# Substitutions in a minibinder against a DUF937 domain-containing protein

The target was a DUF937 domain-containing protein from Pseudomonadota.

Target sequence: MLSGGLGDLLNQLQQGGHGETANSWVGKGQNKPIAPGDLASALGADQIESLSAQSGLSREELLSGLSQYLPQVIDHLTPDGRLPTENELSGRI

Starting binder sequence: SLIEILALIAEFPRLERELKEFAPEKYKEMERELRRAVRRGEISRKEKEYKLRMHIKIFMSILQLIKTYYQGAIARRIRALEAEEARANQ

Here is the predicted structure of the unmutated complex.
Amino acid sequence: MLSGGLGDLLNQLQQGGHGETANSWVGKGQNKPIAPGDLASALGADQIESLSAQSGLSREELLSGLSQYLPQVIDHLTPDGRLPTENELSGRI
Amino acid sequence: SLIEILALIAEFPRLERELKEFAPEKYKEMERELRRAVRRGEISRKEKEYKLRMHIKIFMSILQLIKTYYQGAIARRIRALEAEEARANQ
């Protein structure tokens, strides 16, 4: 039951059948790689096209870079080794 | 609830700040590695400059990706709050 905007992103990535891979990015262990094609399938063509247009990167450049750096960013943003739940977020106000 | 919405609104700027600290460090690491590769003749200076520009664009794209999902999460909770208020008024 993941919550928050970062949780929604991870849920989207997991729907592509790569749940174990995305979960590794949140954990303290080694991040598992995700292939650019699998990333494209999980995020969808509209999202990739939008990011490509905004950045000026080609689709291939964008997917290659996301494949390389997205796991590291998610790992950095989840230092507790898990995403906060909605209850935890509500309690922090 | 409204508290949950406010927590999400506050959470994205916090993550943005953390990424803005993380991305420069990764850029420095990459720049050092690419500089060594140029000295070893493995890549050109032009190829190094290209890779560094790509690095910046990739990190900006990741920030935008995360922002999009936070905007969606906030919108979803606003709709849920509106539905909750409608039921309470019946």

All structures and outcomes were computed rather than measured, with each effect inferred by comparing predicted interfaces.

## Tyr69 to Phe

Binder Tyr69, in the second helix, lay against target Gly5, Asp8, Leu9 and Gln12. With Tyr69 to Phe, predicted binding held steady, and the starting design remained the running best. Phenylalanine kept the same neighbours, suggesting that the tyrosine hydroxyl added little.

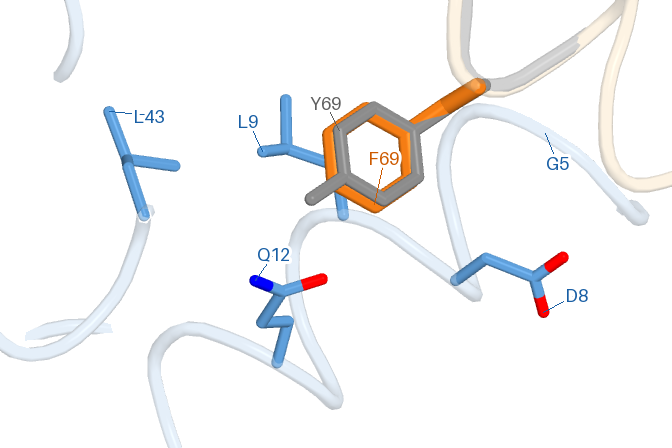
Binder Tyr69 to Phe, with the old side chain in gray, the new one in orange, and target Gly5, Asp8, Leu9, Gln12 and Leu43 in blue. Here and below, any dashes link polar atoms that lie close in one sampled model; the discussion ignores those that don't recur across predictions.

## Ala80 to Arg

Farther along the second helix, binder Ala80 made no stable contact with the target. With Ala80 to Arg, computed binding came out about equal to that of the running best. Arginine found no lasting partner either. Elsewhere, target Arg92 formed a salt bridge with binder Glu11 but also came near the positively charged binder Arg14, effects that may have offset each other.

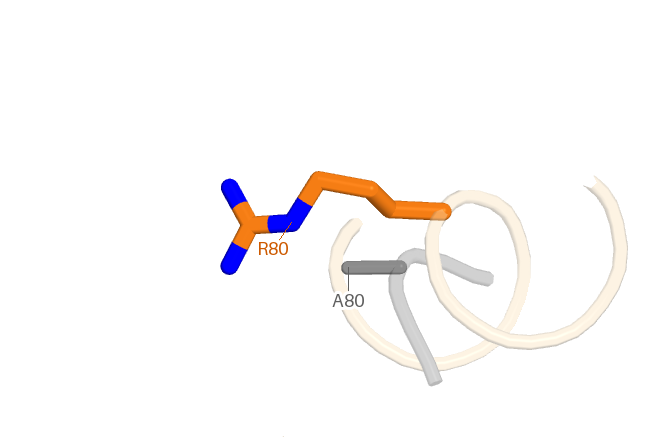
Binder Ala80 to Arg, with no target residue near enough to be drawn.

## Ile3 to Leu

Binder Ile3, early in the first helix, rested against target Ile93. In a word, the predicted effect of Ile3 to Leu was neutral. Leucine made no consistent contact with the target, so the packing of this position against Ile93 appeared dispensable.

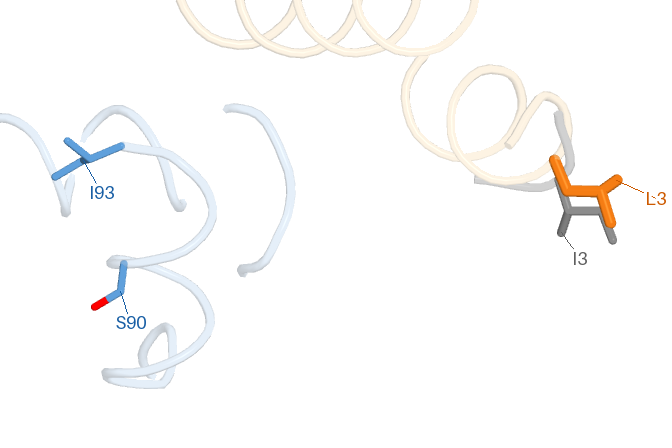
Binder Ile3 to Leu, beside target Ser90 and Ile93.

## Ile3 to His

The next mutant replaced the same isoleucine, beside target Ile93, with a polar ring. With Ile3 to His installed, the design was predicted to be an equivalent binder. Histidine only grazed target Ser90, a further sign that this position did not need a hydrophobic side chain.

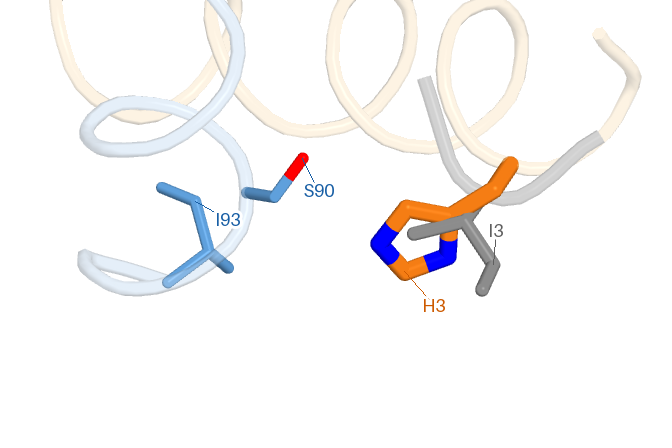
Binder Ile3 to His, beside target Ser90 and Ile93.

## Leu65 to Ala

Binder Leu65, in the second helix, sat among target Leu9, Leu43, Gln47 and Leu51. According to the prediction, the Leu65 to Ala mutant bound the target far worse than the running best. The mutant could not be placed reliably on the target, so its contacts were unknown. A methyl group was probably too small to fill this leucine-lined site, depriving the binder of a hydrophobic anchor.

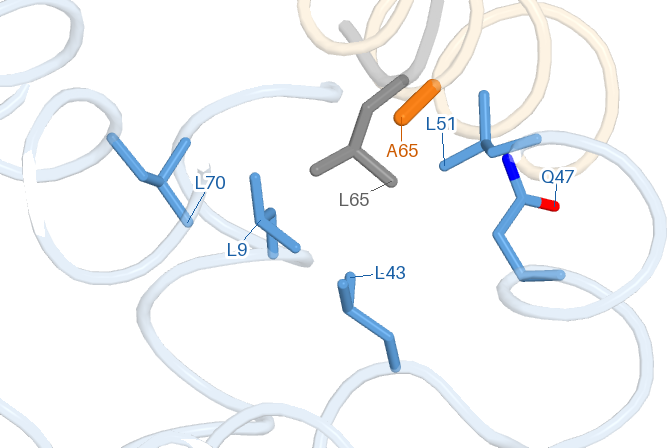
Binder Leu65 to Ala, among target Leu9, Leu43, Gln47, Leu51 and Leu70.

## Ile58 to Gly

Binder Ile58, also in the second helix, contacted target Leu57, Leu62, Gly65 and Tyr69. For Ile58 to Gly, predicted affinity for the target worsened. Glycine retained only a marginal contact with target Leu57, while binder Phe22 and Phe59 lost their packing against target Gln72 and Tyr69, respectively.

New contacts did not make up the difference: binder Leu19 reached target Leu77, and binder Gln64 and Tyr69 formed hydrogen bonds to target Gln54 and Gln12. The likely cost was lost hydrophobic burial, perhaps compounded by the tendency of glycine to destabilize helices.

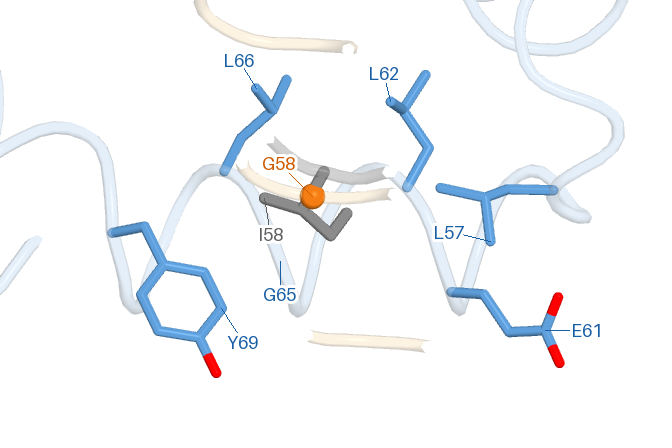
Binder Ile58 to Gly, with nearby target residues including Leu57, Leu62, Gly65 and Tyr69.

## Ala73 to Thr

Binder Ala73, in the second helix, lightly brushed target Gly4, Gly5 and Asp8. With Ala73 to Thr, modelled binding was essentially unchanged. Threonine packed against target Gly4 and formed a hydrogen bond to Asp8. Such a bond may merely replace bonds to water, which could explain why the added contacts brought no clear gain.

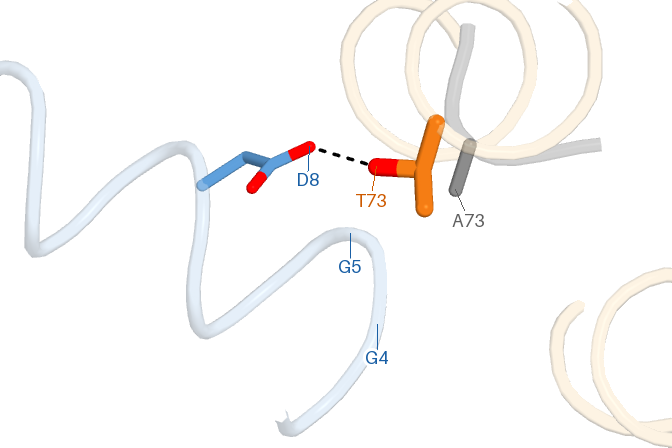
Binder Ala73 to Thr, near target Gly4, Gly5 and Asp8.

## Ile66 to Pro

Binder Ile66, midway along the second helix, packed against target Leu6. With Ile66 to Pro, predicted binding came out far weaker than for the running best, and no dependable bound arrangement emerged. Proline lacks the backbone amide hydrogen used in helical bonding, so it probably distorted the segment that also carried binder Ile62 and Leu65. The result could not separate this effect from the loss of the isoleucine contact.

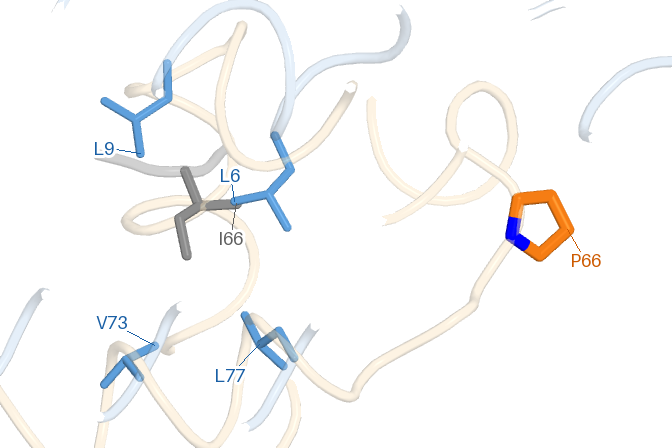
Binder Ile66 to Pro, laid onto the earlier design's pose, with target Leu6, Leu9, Val73 and Leu77.

## Tyr69 to His

This substitution put a smaller ring in place of binder Tyr69, which covered target Gly5, Asp8, Leu9 and Gln12. The computed effect of Tyr69 to His was best summed up as neutral. Histidine preserved those contacts and added a hydrogen bond to target Gln12. Together with the phenylalanine mutant, this suggested that the site accepted flat rings of quite different polarity.

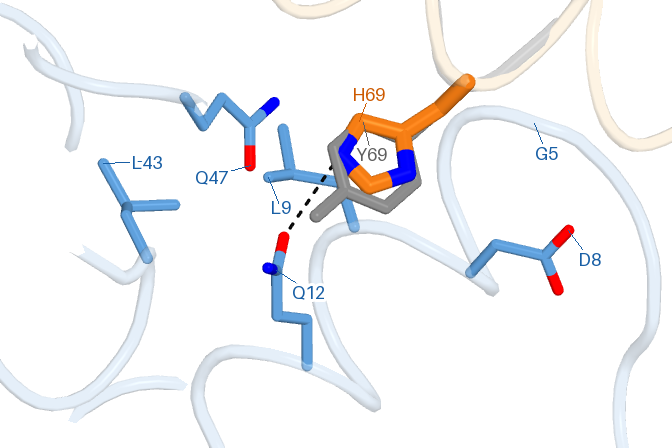
Binder Tyr69 to His, with nearby target residues including Gly5, Asp8, Leu9 and Gln12.

## Arg77 to Ala

Binder Arg77, in the second helix, formed a salt bridge with target Glu86. Carrying Arg77 to Ala, the design was expected to bind about as well as the running best. Alanine had no persistent partner on the target. The bridge apparently contributed little, as is common for charge pairs that compete with water.

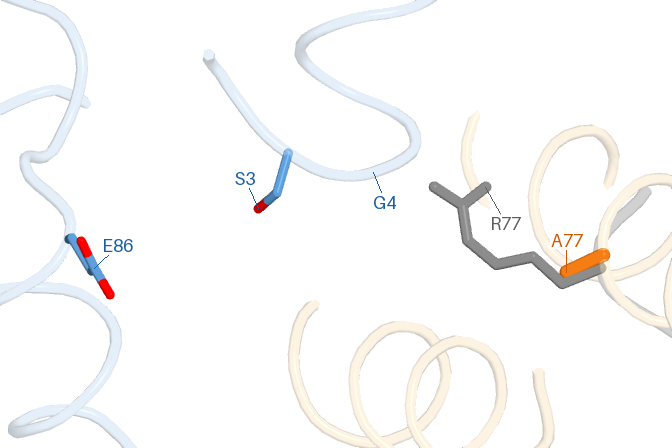
Binder Arg77 to Ala, with target Ser3, Gly4 and Glu86.

## Arg77 to Gly

Glycine at the same position removed the whole side chain that had paired with target Glu86. According to the prediction, the Arg77 to Gly mutant bound much like the running best. Glycine did not engage the target, and binder Arg14 came near the like charge of target Arg92. That glycine was tolerated here but not at binder position 58 suggested that this stretch of helix lay outside the core of the interface.

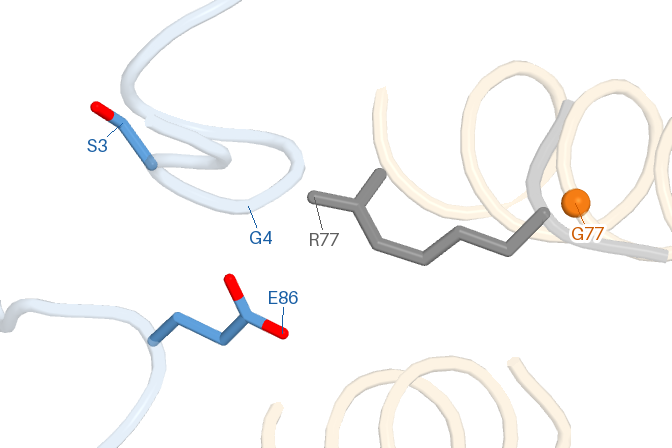
Binder Arg77 to Gly, with target Ser3, Gly4 and Glu86.

## Tyr70 to Ile

Binder Tyr70, in the second helix, lay over target Gly5 and Leu6. On substitution of Tyr70 to Ile, computed affinity declined. Isoleucine kept the Gly5 contact but lost Leu6. Elsewhere, binder Glu11 gained a hydrogen bond to the backbone of target Gly5, and binder Glu18 met target Leu77, without compensating. A broad ring probably covered this glycine and leucine surface better than a shorter, branched side chain could.

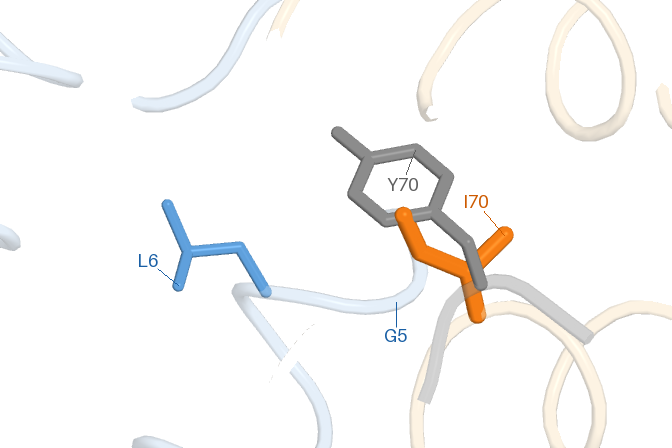
Binder Tyr70 to Ile, beside target Gly5 and Leu6.

## His55 to Phe

Binder His55, in the second helix, leaned against target Tyr69. With His55 to Phe, predicted binding stayed level. Phenylalanine kept that contact, and binder Leu19 took over from Leu15 against target Leu77. Binder Phe22 lost contact with target Gln72, as did binder Phe59 with target Tyr69. Either ring seemed adequate at position 55, despite the shifts in packing.

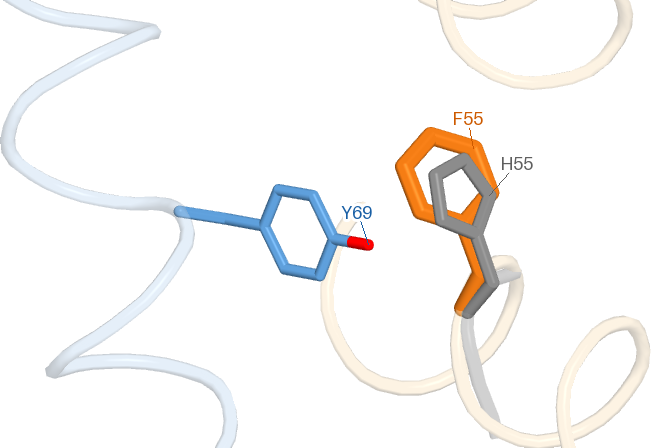
Binder His55 to Phe, beside target Tyr69.

## Glu4 to Asp

Binder Glu4, in the first helix, formed a hydrogen bond to target Ser90 but lay near the negative charge of target Glu86. With Glu4 to Asp, modelled binding came out roughly equal to that of the running best. The shorter aspartate engaged neither residue consistently, so any relief of repulsion may have been balanced by the lost hydrogen bond.

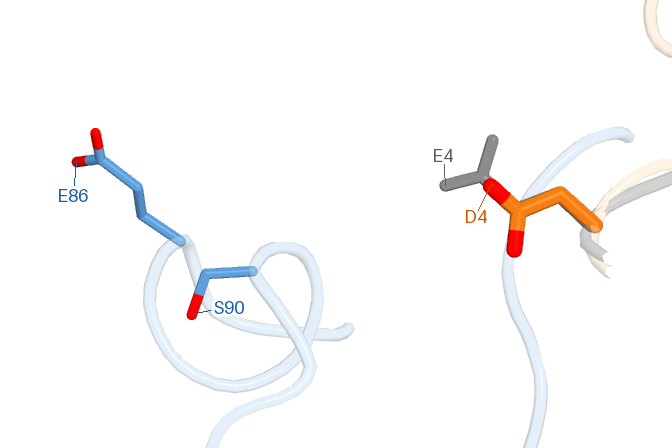
Binder Glu4 to Asp, with target Glu86 and Ser90.

## Met30 to Leu

Binder Met30, in the first helix, made only glancing contact with target Tyr69. In a word, the prediction for Met30 to Leu was better, and this mutant replaced the starting design as the running best. Leucine touched the same tyrosine just as lightly, so the contacts did not explain the gain. One untested possibility was that the less flexible leucine steadied the binder's own fold.

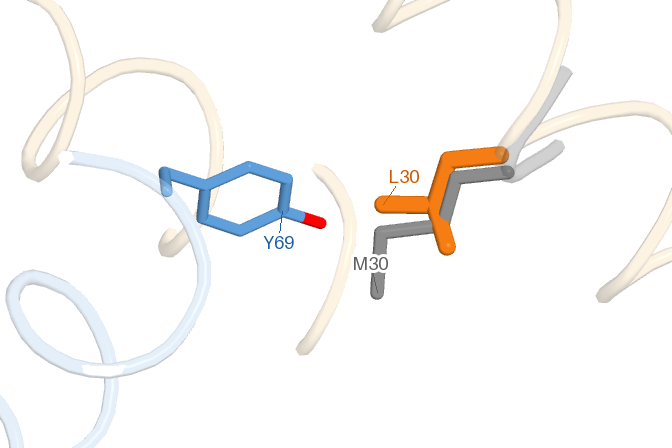
Binder Met30 to Leu, near target Tyr69.

## Glu4 to Leu

In the new running best, binder Glu4 still lay near target Glu86, though without its hydrogen bond to Ser90. With Glu4 to Leu installed, the design was predicted to be a superior binder, and it became the running best, carrying both Leu4 and Leu30.

The new leucine packed against target Glu86. Binder Ile3 also settled against target Ser90, while binder Leu65 lost contact with target Leu43. The gain plausibly came from exchanging charge repulsion for packing. Aspartate, tried in the starting design, had kept the charge and offered no such contact.

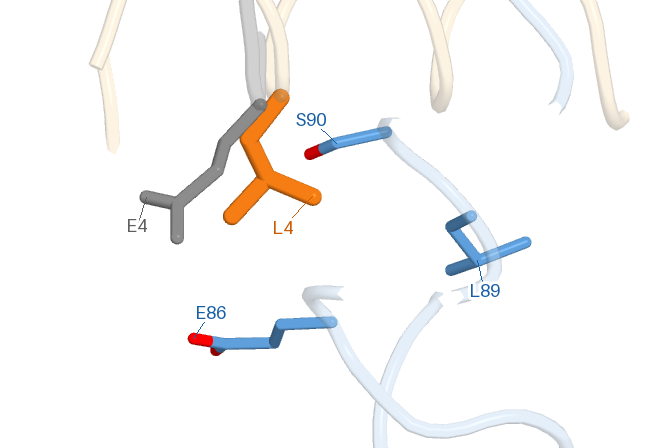
Binder Glu4 to Leu, with target Glu86, Leu89 and Ser90.

## Ile58 to Val

Binder Ile58 still contacted target Leu57, Leu62, Gly65 and Tyr69. For Ile58 to Val, predicted affinity was maintained, and the running best was unchanged. Valine held target Gly65 and Tyr69 but gave up both leucines, while binder Leu65 regained target Leu43. Set beside the glycine mutant, this suggested that the position needed some hydrophobic bulk or helical stability, but not the full length of isoleucine.

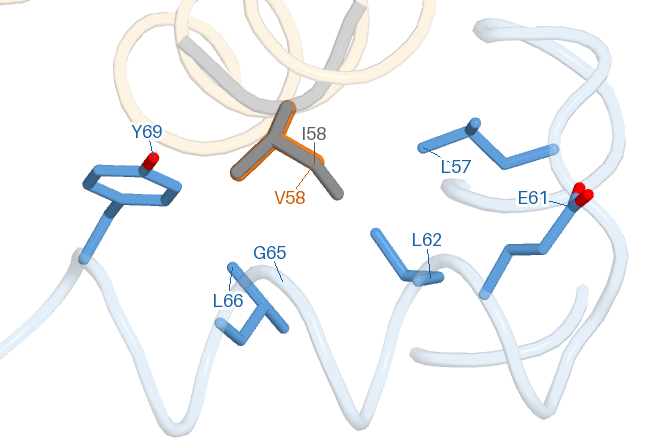
Binder Ile58 to Val, with nearby target residues including Leu57, Leu62, Gly65 and Tyr69.

## Ala80 to Arg alongside Leu4 and Leu30

Binder Ala80 had no regular partner on the target in this background either. According to the prediction, the Ala80 to Arg mutant bound no differently from the running best. Arginine again made no stable contact, consistent with a position beyond the binding surface.

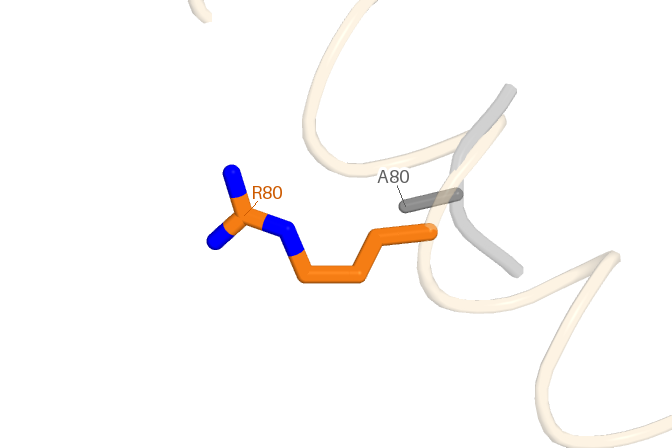
Binder Ala80 to Arg, with no target residue close enough to appear.

## Leu15 to Val

Binder Leu15, in the first helix, touched target Leu6 and Leu77. With Leu15 to Val, computed binding held steady, and the substitution was not carried forward. Valine kept only the Leu77 contact, and binder Leu65 again picked up target Leu43. A smaller hydrophobic side chain appeared sufficient here.

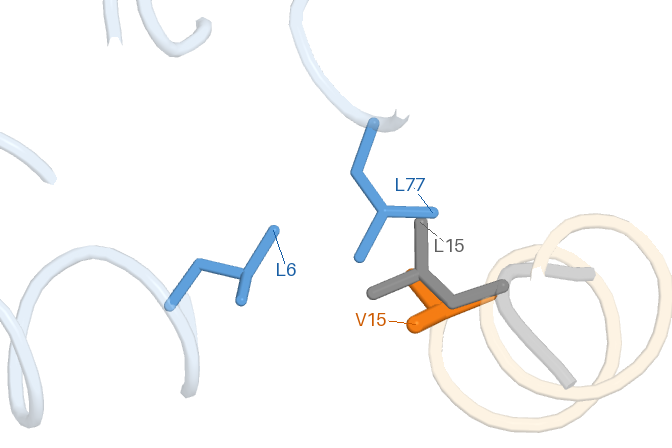
Binder Leu15 to Val, near target Leu6 and Leu77.

## The overall best design

The best design combined Met30 to Leu with Glu4 to Leu. It was predicted to bind better than the starting design, and its interface was modelled with confidence.

Final binder sequence: SLILILALIAEFPRLERELKEFAPEKYKELERELRRAVRRGEISRKEKEYKLRMHIKIFMSILQLIKTYYQGAIARRIRALEAEEARANQ

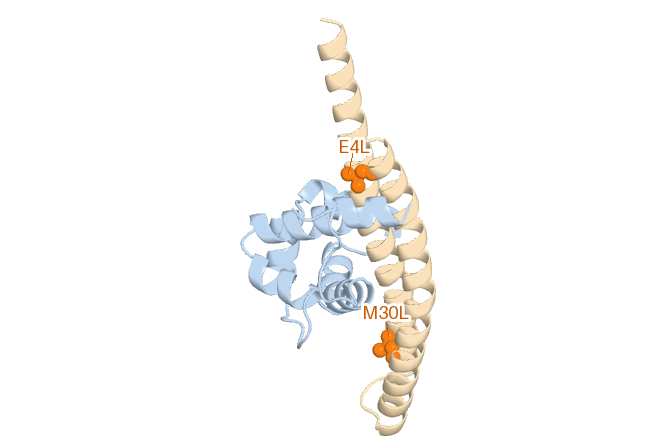
The final complex, with the target in pale blue, the binder in pale orange, and the substituted Leu4 and Leu30 side chains as orange spheres.

## What the predictions favored

The predictions favored an intact second helix presenting hydrophobic side chains to a leucine-rich target surface. The clearest preferences on the binder were for leucine over alanine at position 65, near target Leu9 and Leu51; for isoleucine or valine over glycine at 58, against target Gly65 and Tyr69; and for tyrosine over isoleucine at 70, against target Gly5 and Leu6. Proline at 66 and alanine at 65 were the substitutions most to be avoided. Binder Leu19, Phe22, Phe59 and Ile62 also packed around target Val73, although their importance was not tested.

The predicted gains arose outside this core. Leucine was favored over an acidic side chain at binder position 4, opposite target Glu86, and over methionine at 30, for reasons that remained unclear. Elsewhere the binder had latitude: positions 55 and 69 accepted the other rings tried, 15 accepted valine, and 3, 73, 77 and 80 tolerated every substitution tested. Adding a hydrogen bond or removing a peripheral salt bridge made little computed difference. Overall, the predictions favored preserving the hydrophobic anchors and their helix while replacing a like-charge contact with nonpolar packing.